Scientist: This site on a bacterial antibiotic biosynthesis monooxygenase mixes acidic side chains with nonpolar loop residues and exposed backbone. How can a minibinder cover the greasy parts while satisfying the polar ones?

The target is: MIARTWNGRVPAHHADGFERHLLATGVAEAARLAGYAGAQILRDEANGHVEFRLITYWDDWAAIRRFAGEELTAAVLYPGDEAYELIPGTTVRHHLVSFGHPLTERPDAA

The 94-residue starting binder is: MSANYTIEDLLKLFREYVALYLMYRRRRSAEIAEGMERVMRRIREALRQLRARGLSAAELERRIRAAAGIAGQYGEEFEREARALVRIFRRLSQ

The predicted pose of the binder on its target:
Amino acid sequence: MIARTWNGRVPAHHADGFERHLLATGVAEAARLAGYAGAQILRDEANGHVEFRLITYWDDWAAIRRFAGEELTAAVLYPGDEAYELIPGTTVRHHLVSFGHPLTERPDAA
Amino acid sequence: MSANYTIEDLLKLFREYVALYLMYRRRRSAEIAEGMERVMRRIREALRQLRARGLSAAELERRIRAAAGIAGQYGEEFEREARALVRIFRRLSQ
């Protein structure tokens, strides 16, 4: 299993809108492809901006090529990204997932 | 030239070019401009391969317009870049 990590940041007032956009574009397209294994969106807010990290998980390199094409380290950007004043990472990192513990659903107040 | 581009690959590259173009229009940066140049080189190579395999300008235009219809929110800039792409394709036959 391979993790593909993208980073980008937006002004804090655009964060919720950008997350919905990211889910509707990059995550939705990835999730329709054979070999997609999941995704996580992480946030870190600092200095009036939110830094996003999107991690997508894939069975193998062939699955990633179906999503990203032959330039595997190039970020995949979408029309509409610019409306959120996105400062994009233009490259991505890949890592072999050597160990994972499944996330469990947590009830509220538990 | 080891990659074999499909028309679906070309349409994804074109979508990415439009994304970079729109971002460049709002915030000019050398990094985004370099990205546009890299993507355009890959678009030109994809066009050469697809033309060599028999893709017609009419079929290309039809597929781009269908993609633009899905992405209609991008407006006149997307249509302008789409027309430029078809002109590039026609010139490669010269």

Colleague: It relies mainly on its first helix, which lies across target L77, Y78 and P79 and extends toward P88. Each round is compared with the parent, the best design so far. All structures and changes in binding here are predicted, not measured.

Scientist: Round 1 makes the replacements R15M and Y74M. Binder R15 forms a salt bridge with target E29 and rests on Y78 and P79, while binder Y74 also meets that proline. What happens?

Colleague: The design ranks far lower, with no reliable pose. Methionine cannot keep the salt bridge, a plausible cause, though Y74M may contribute.

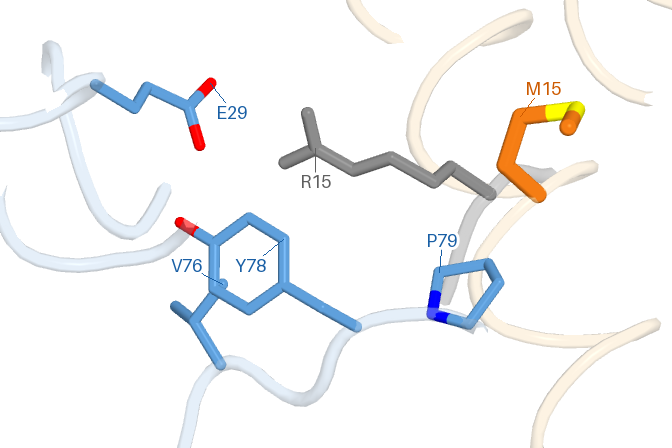
R15M is shown near target E29, Y78 and P79, with the old side chain gray, the new one orange and target residues blue. In every panel, a dashed line is a polar contact in that particular model; the description keeps to bonds found in a majority of the models.

Scientist: Round 2 tries A19F and L20I. Binder A19 sits against target L77, Y78 and P79, and binder L20 grazes L77.

Colleague: The predicted effect is strongly negative, and the binder's placement becomes uncertain. Alanine probably fits a space too tight for a phenyl ring, but the replacements are not separated.

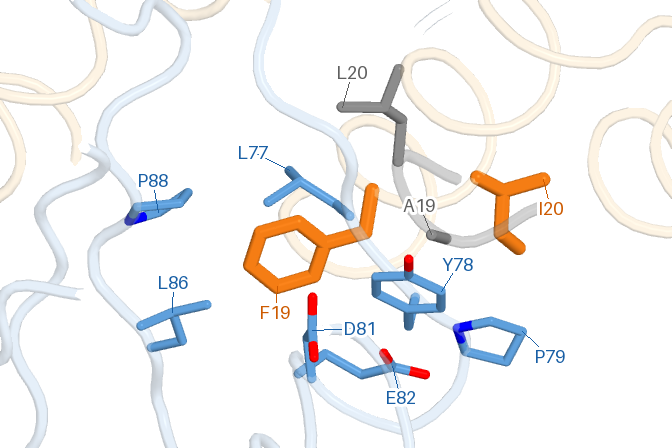
A19F and L20I are shown with target L77, Y78, P79 and P88.

Scientist: Round 3 brings A3I and E16A. Binder A3 lightly touches target E70, and binder E16 brushes target A75 and L77.

Colleague: It ranks about the same, so the parent stays. The pose differs, with I3 against target H49 and A16 skimming target L77, P88 and T90. That shift makes either side chain hard to judge.

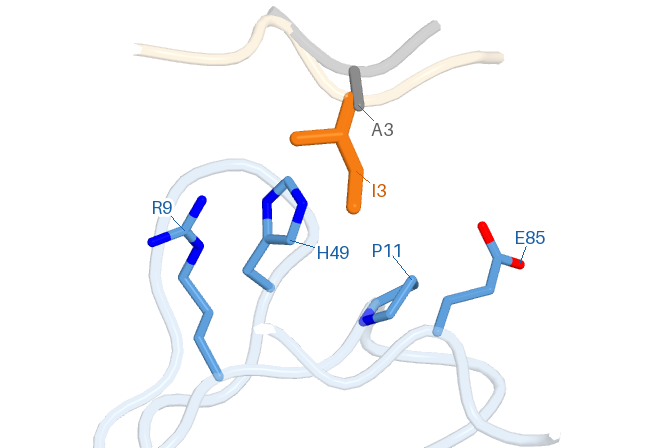
A3I is shown near target H49, with the old binder laid onto the new pose.

Scientist: What about round 4, with T6S, R41E, L55Y and E81L? None of these binder residues has a steady target contact.

Colleague: It ranks far lower and yields no dependable complex. Contacts do not explain this; an effect on the binder's own fold is possible.

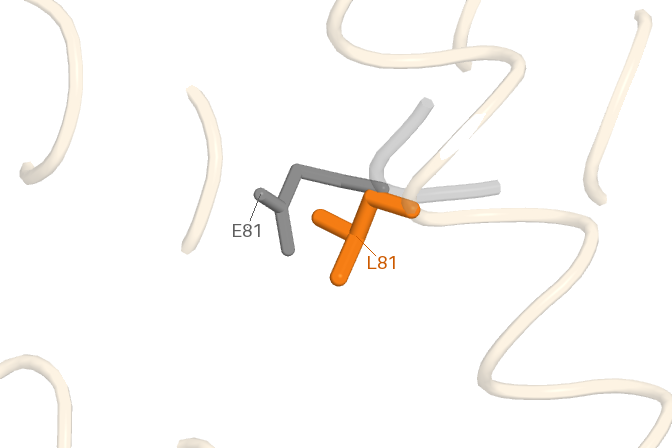
E81L is shown, with no target residue close enough to draw.

Scientist: Round 5 is M23E alone. Binder M23 lies against target D81, E82, L86 and P88.

Colleague: The predicted effect is large and negative, leaving no trustworthy pose. Glutamate would put a negative charge beside two acids and against nonpolar surface, so repulsion and the cost of shedding water are likely reasons.

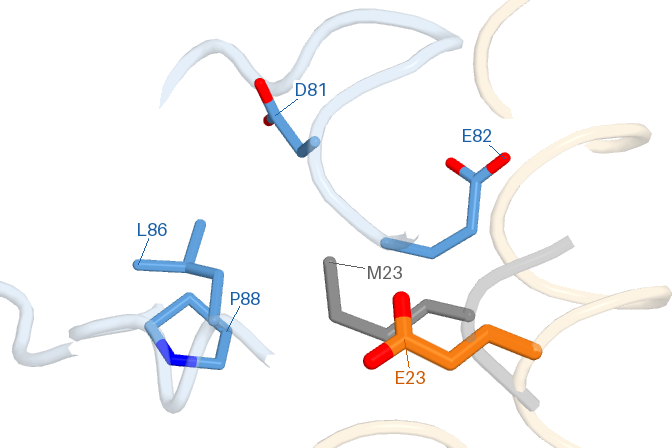
M23E is shown with target D81, E82, L86 and P88.

Scientist: Round 6 pairs E16I with L22H. Binder E16 only grazes target A75 and L77, whereas binder L22 rests on target P79 and E82.

Colleague: This ranks much lower, and the binder cannot be placed reliably. Isoleucine offers nearby backbone no side-chain hydrogen bond, and histidine may cover the proline poorly. Either could matter.

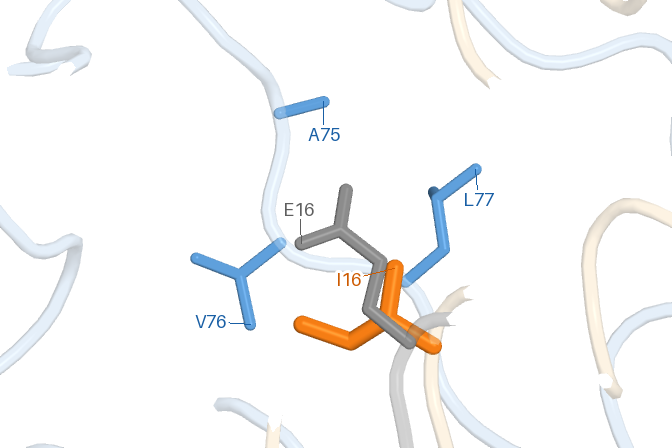
E16I is shown beside target A75, V76 and L77.

Scientist: Round 7 combines E16N with I70E. Binder E16 has those same light contacts, and binder I70, in helix 3, has no lasting ones.

Colleague: It ranks higher, and both replacements carry forward. N16 hydrogen-bonds to the backbone of target A75 and L77, while binder E70 stays off the interface. Unlike glutamate, asparagine can both donate and accept hydrogen bonds, which may explain the gain, although its share is not isolated.

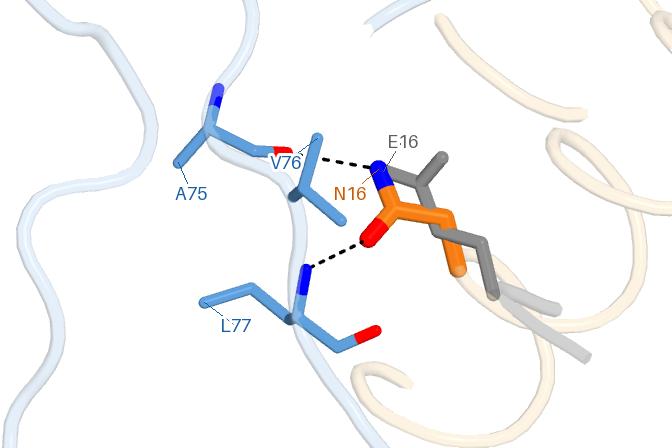
E16N is shown beside target A75, V76 and L77.

Scientist: Round 8 makes K12Q, R15K, L20M and L22M. Binder K12 hydrogen-bonds to the backbone of target R66, and R15 pairs with target E29. L20 now rests on target L77, and L22 on target P79 and E82.

Colleague: The predicted effect is strongly negative, with no convincing pose. Each swap is chemically mild, but together they may loosen too much of helix 1's contact face.

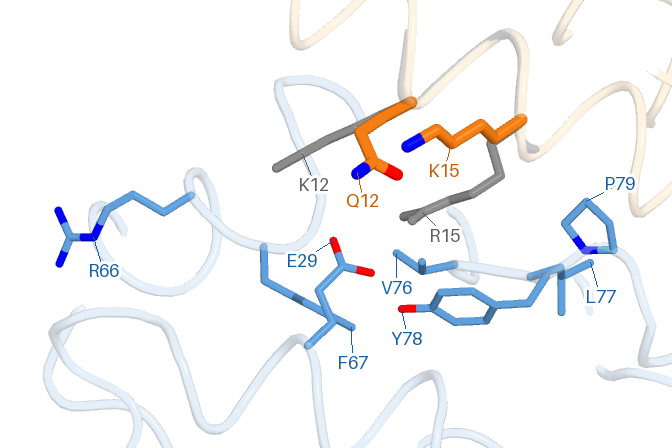
K12Q and R15K are shown with target E29, R66, Y78 and P79.

Scientist: Round 9 takes R15K with L22V. What follows from changing the arginine on target E29, Y78 and P79, and the leucine on target P79 and E82?

Colleague: The design ranks lower. K15 holds no steady contact, and V22 keeps only target E82. Binder V18 and A19 lose target P79, and A19 also loses Y78, though binder Y74 gains a hydrogen bond to that tyrosine's backbone. Lysine's charge apparently cannot stand in for arginine's reach and flat tip, and valine may be too short.

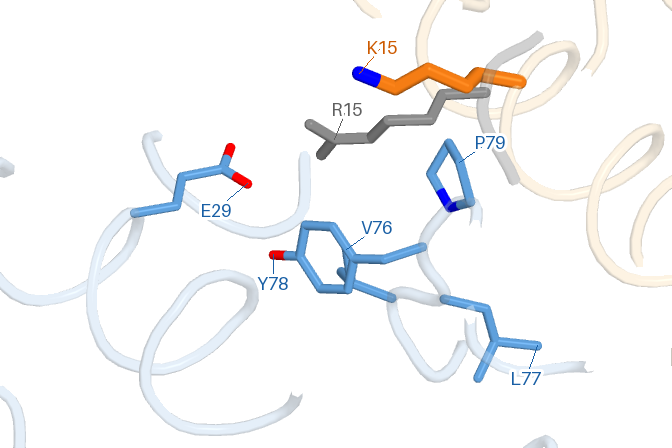
R15K is shown with target E29, Y78 and P79.

Scientist: Round 10 tries R15Q and I32Q. Binder R15 bridges to target E29, and I32, in helix 2, leans on target P88.

Colleague: It ranks far lower, without a credible docking arrangement. Losing a charge pair, a nonpolar contact or both could account for that.

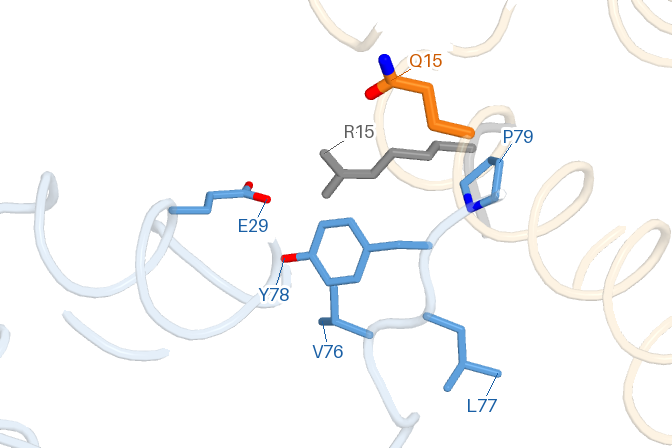
R15Q is shown with target E29, Y78 and P79.

Scientist: Round 11 introduces M23L and E79D. In this parent, M23 meets target L77, D81, E82 and P88; binder E79 has no regular target partner.

Colleague: The predicted effect is positive, making this the parent. L23 contacts target D81, E82, L86 and P88, while D79 remains unengaged. Leucine is nonpolar, unlike the earlier glutamate, and less flexible than methionine, so it may settle here more easily. E79D could also contribute.

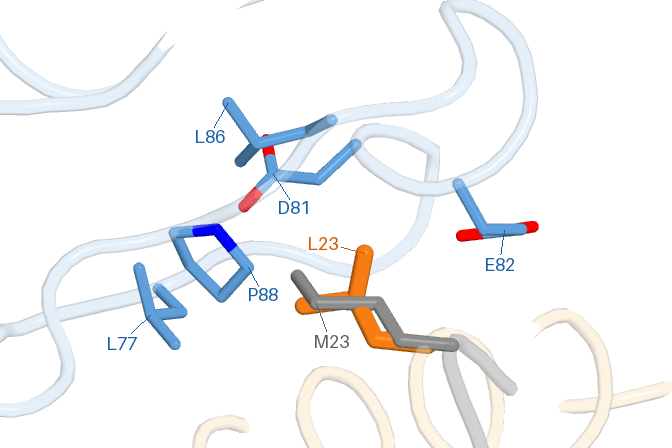
M23L is shown with target L77, D81, E82, L86 and P88.

Scientist: Round 12 makes N16W, L22H, Q73Y and Y74F. Binder N16 bonds to the backbone of target A75 and L77, L22 covers target P79 and E82, and Y74 touches target P79. Binder Q73 has no consistent contact.

Colleague: It ranks far lower, and its pose is unresolved. Bulky tryptophan probably cannot reproduce asparagine's bonding. L22H also appears in round 6, which casts suspicion on it without isolating it.

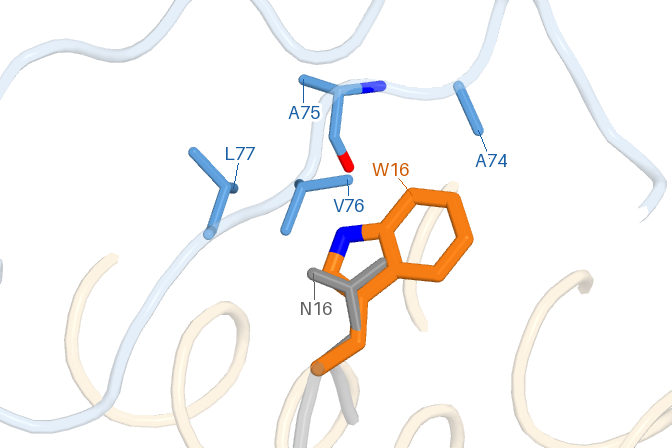
N16W is shown beside target A74, A75, V76 and L77.

Scientist: Round 13 combines E31D, G35Q, R83E and R87E. Binder E31 lies against target T90, hydrogen-bonding to its side chain and backbone. The other three lack steady target contacts.

Colleague: This ranks higher, and all four are kept. D31 only skims T90, but Q35 now rests against it. Replacing glycine may also steady helix 2, and the charge reversals may affect helix 4, so the credit cannot be assigned.

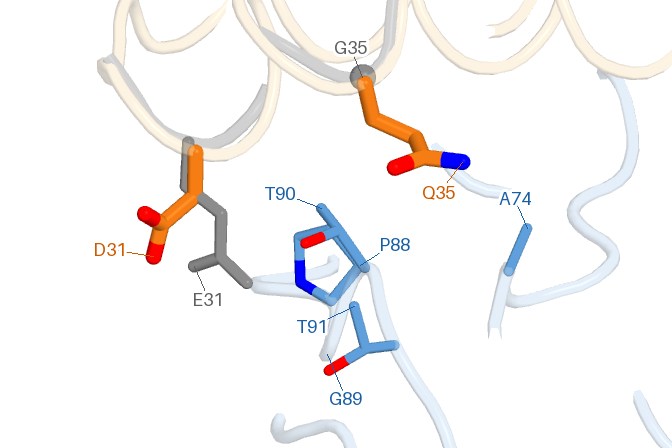
E31D and G35Q are shown near target P88, G89, T90 and T91.

Scientist: Round 14 tries D31E and A67M. Binder D31 has that faint contact with target T90, and binder A67 has no stable one.

Colleague: The predicted effect is about neutral, and the parent stands. E31 regains a hydrogen bond and close contact with T90, while M67 stays uninvolved. The bond may be worth little because water competes for it.

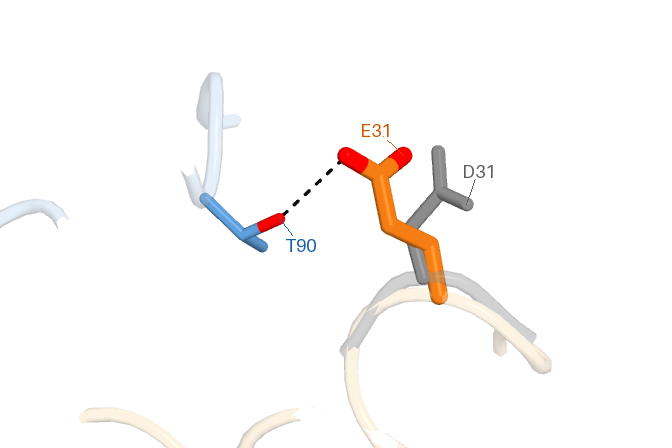
D31E is shown beside target T90.

Scientist: Round 15 pairs A19L with L22V. Binder A19 nestles against target L77, Y78 and P79, and L22 against target P79 and E82.

Colleague: It ranks far lower, with no well-defined pose. Round 9 retains a pose despite L22V, so crowding at position 19 is the likelier cause, consistent with A19F, though the backgrounds differ.

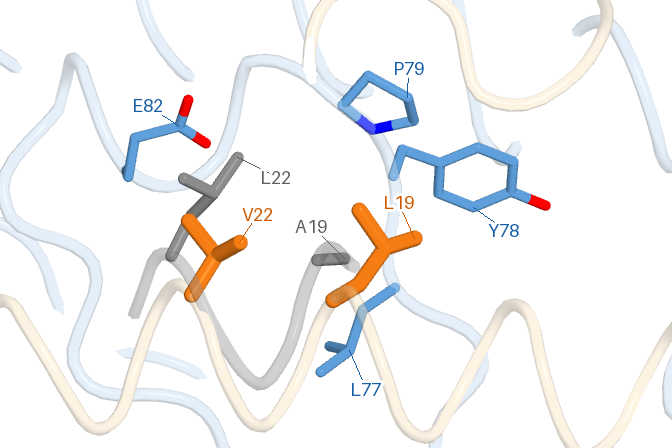
A19L and L22V are shown with target L77, Y78, P79 and E82.

Scientist: Round 16 is E81L by itself. This binder glutamate, in helix 4, makes no persistent target contact.

Colleague: The design ranks higher and becomes the parent. L81 has no steady contact either, so the interface offers no explanation; leucine may favor the helix or its packing within the binder. Round 4 also includes E81L, suggesting that its drop comes from the accompanying replacements or the different parent.

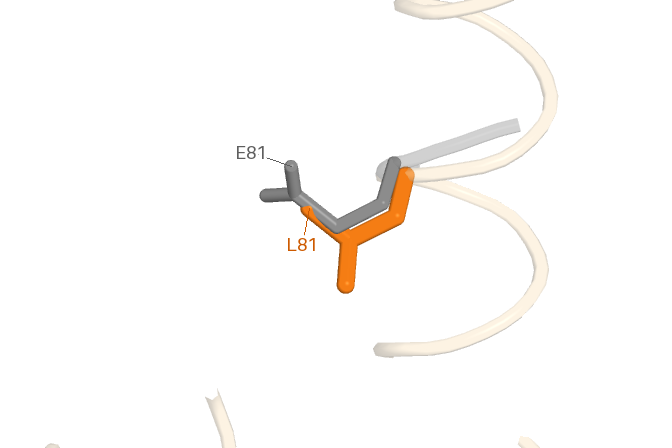
E81L is shown, with no target residue near enough to appear.

Scientist: Round 17 makes N16A, L20V, R26Y and R27H. Binder N16 bonds to the backbone of target A75 and L77, and L20 rests on target L77. R26 lies along target E82 and bonds to its backbone, while R27 meets target I87.

Colleague: The predicted effect is negative. Y26 contacts and hydrogen-bonds to target E85, but A16 and V20 merely brush target L77, H27 grazes target I87, and binder L23 loses target P88. The new bond seemingly cannot offset the looser fit elsewhere.

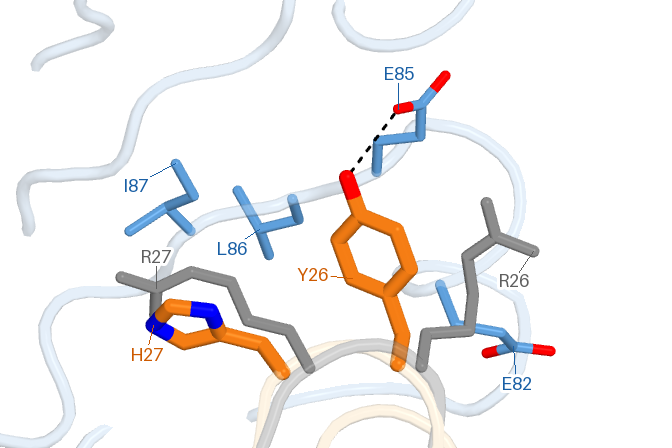
R26Y and R27H are shown with target E82, E85, L86 and I87.

Scientist: Which design is best overall?

Colleague: The one from round 16, carrying E16N, M23L, E31D, G35Q, I70E, E79D, E81L, R83E and R87E. It ranks far higher than the start, and its interface is predicted with confidence.

Its sequence is: MSANYTIEDLLKLFRNYVALYLLYRRRRSADIAEQMERVMRRIREALRQLRARGLSAAELERRIRAAAGEAGQYGEEFDRLAEALVEIFRRLSQ

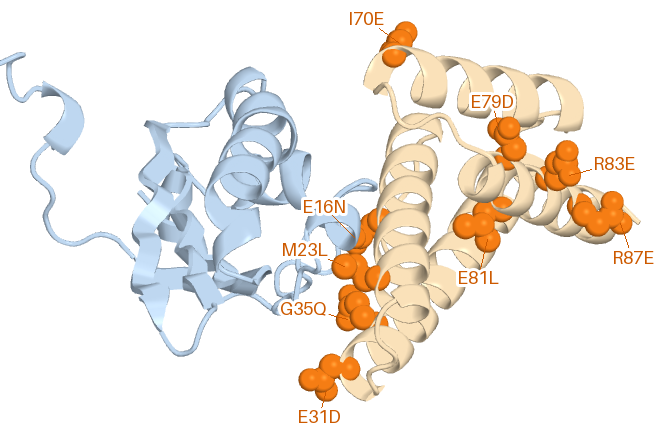
The final complex is shown with the target pale blue, the binder pale orange and side chains that differ from the start as orange spheres.

Scientist: So what does this target want from a binder?

Colleague: The predictions favor a first helix fitted closely to target L77, Y78 and P79. On the binder, that means arginine at 15 to reach target E29, asparagine at 16 to pair with loop backbone, and a small alanine at 19. Nonpolar V18 and L20 flank these, with leucines at 22, against target E82, and 23, against target L86 and P88.

Around that core, binder K12 and R26 bond to target backbone, and R42 pairs with target E71. Binder R27, I32 and Q35 cover target I87, P88 and T90, respectively. Binder position 31 appears to accept either acid, and leucine is favored at 81, away from the interface.

The clearest thing to avoid is an acid at binder position 23. The predictions also disfavor replacing R15, enlarging A19, putting a bulky nonpolar residue at 16, or using histidine or valine at 22, though those lessons rest on combined replacements and are less certain.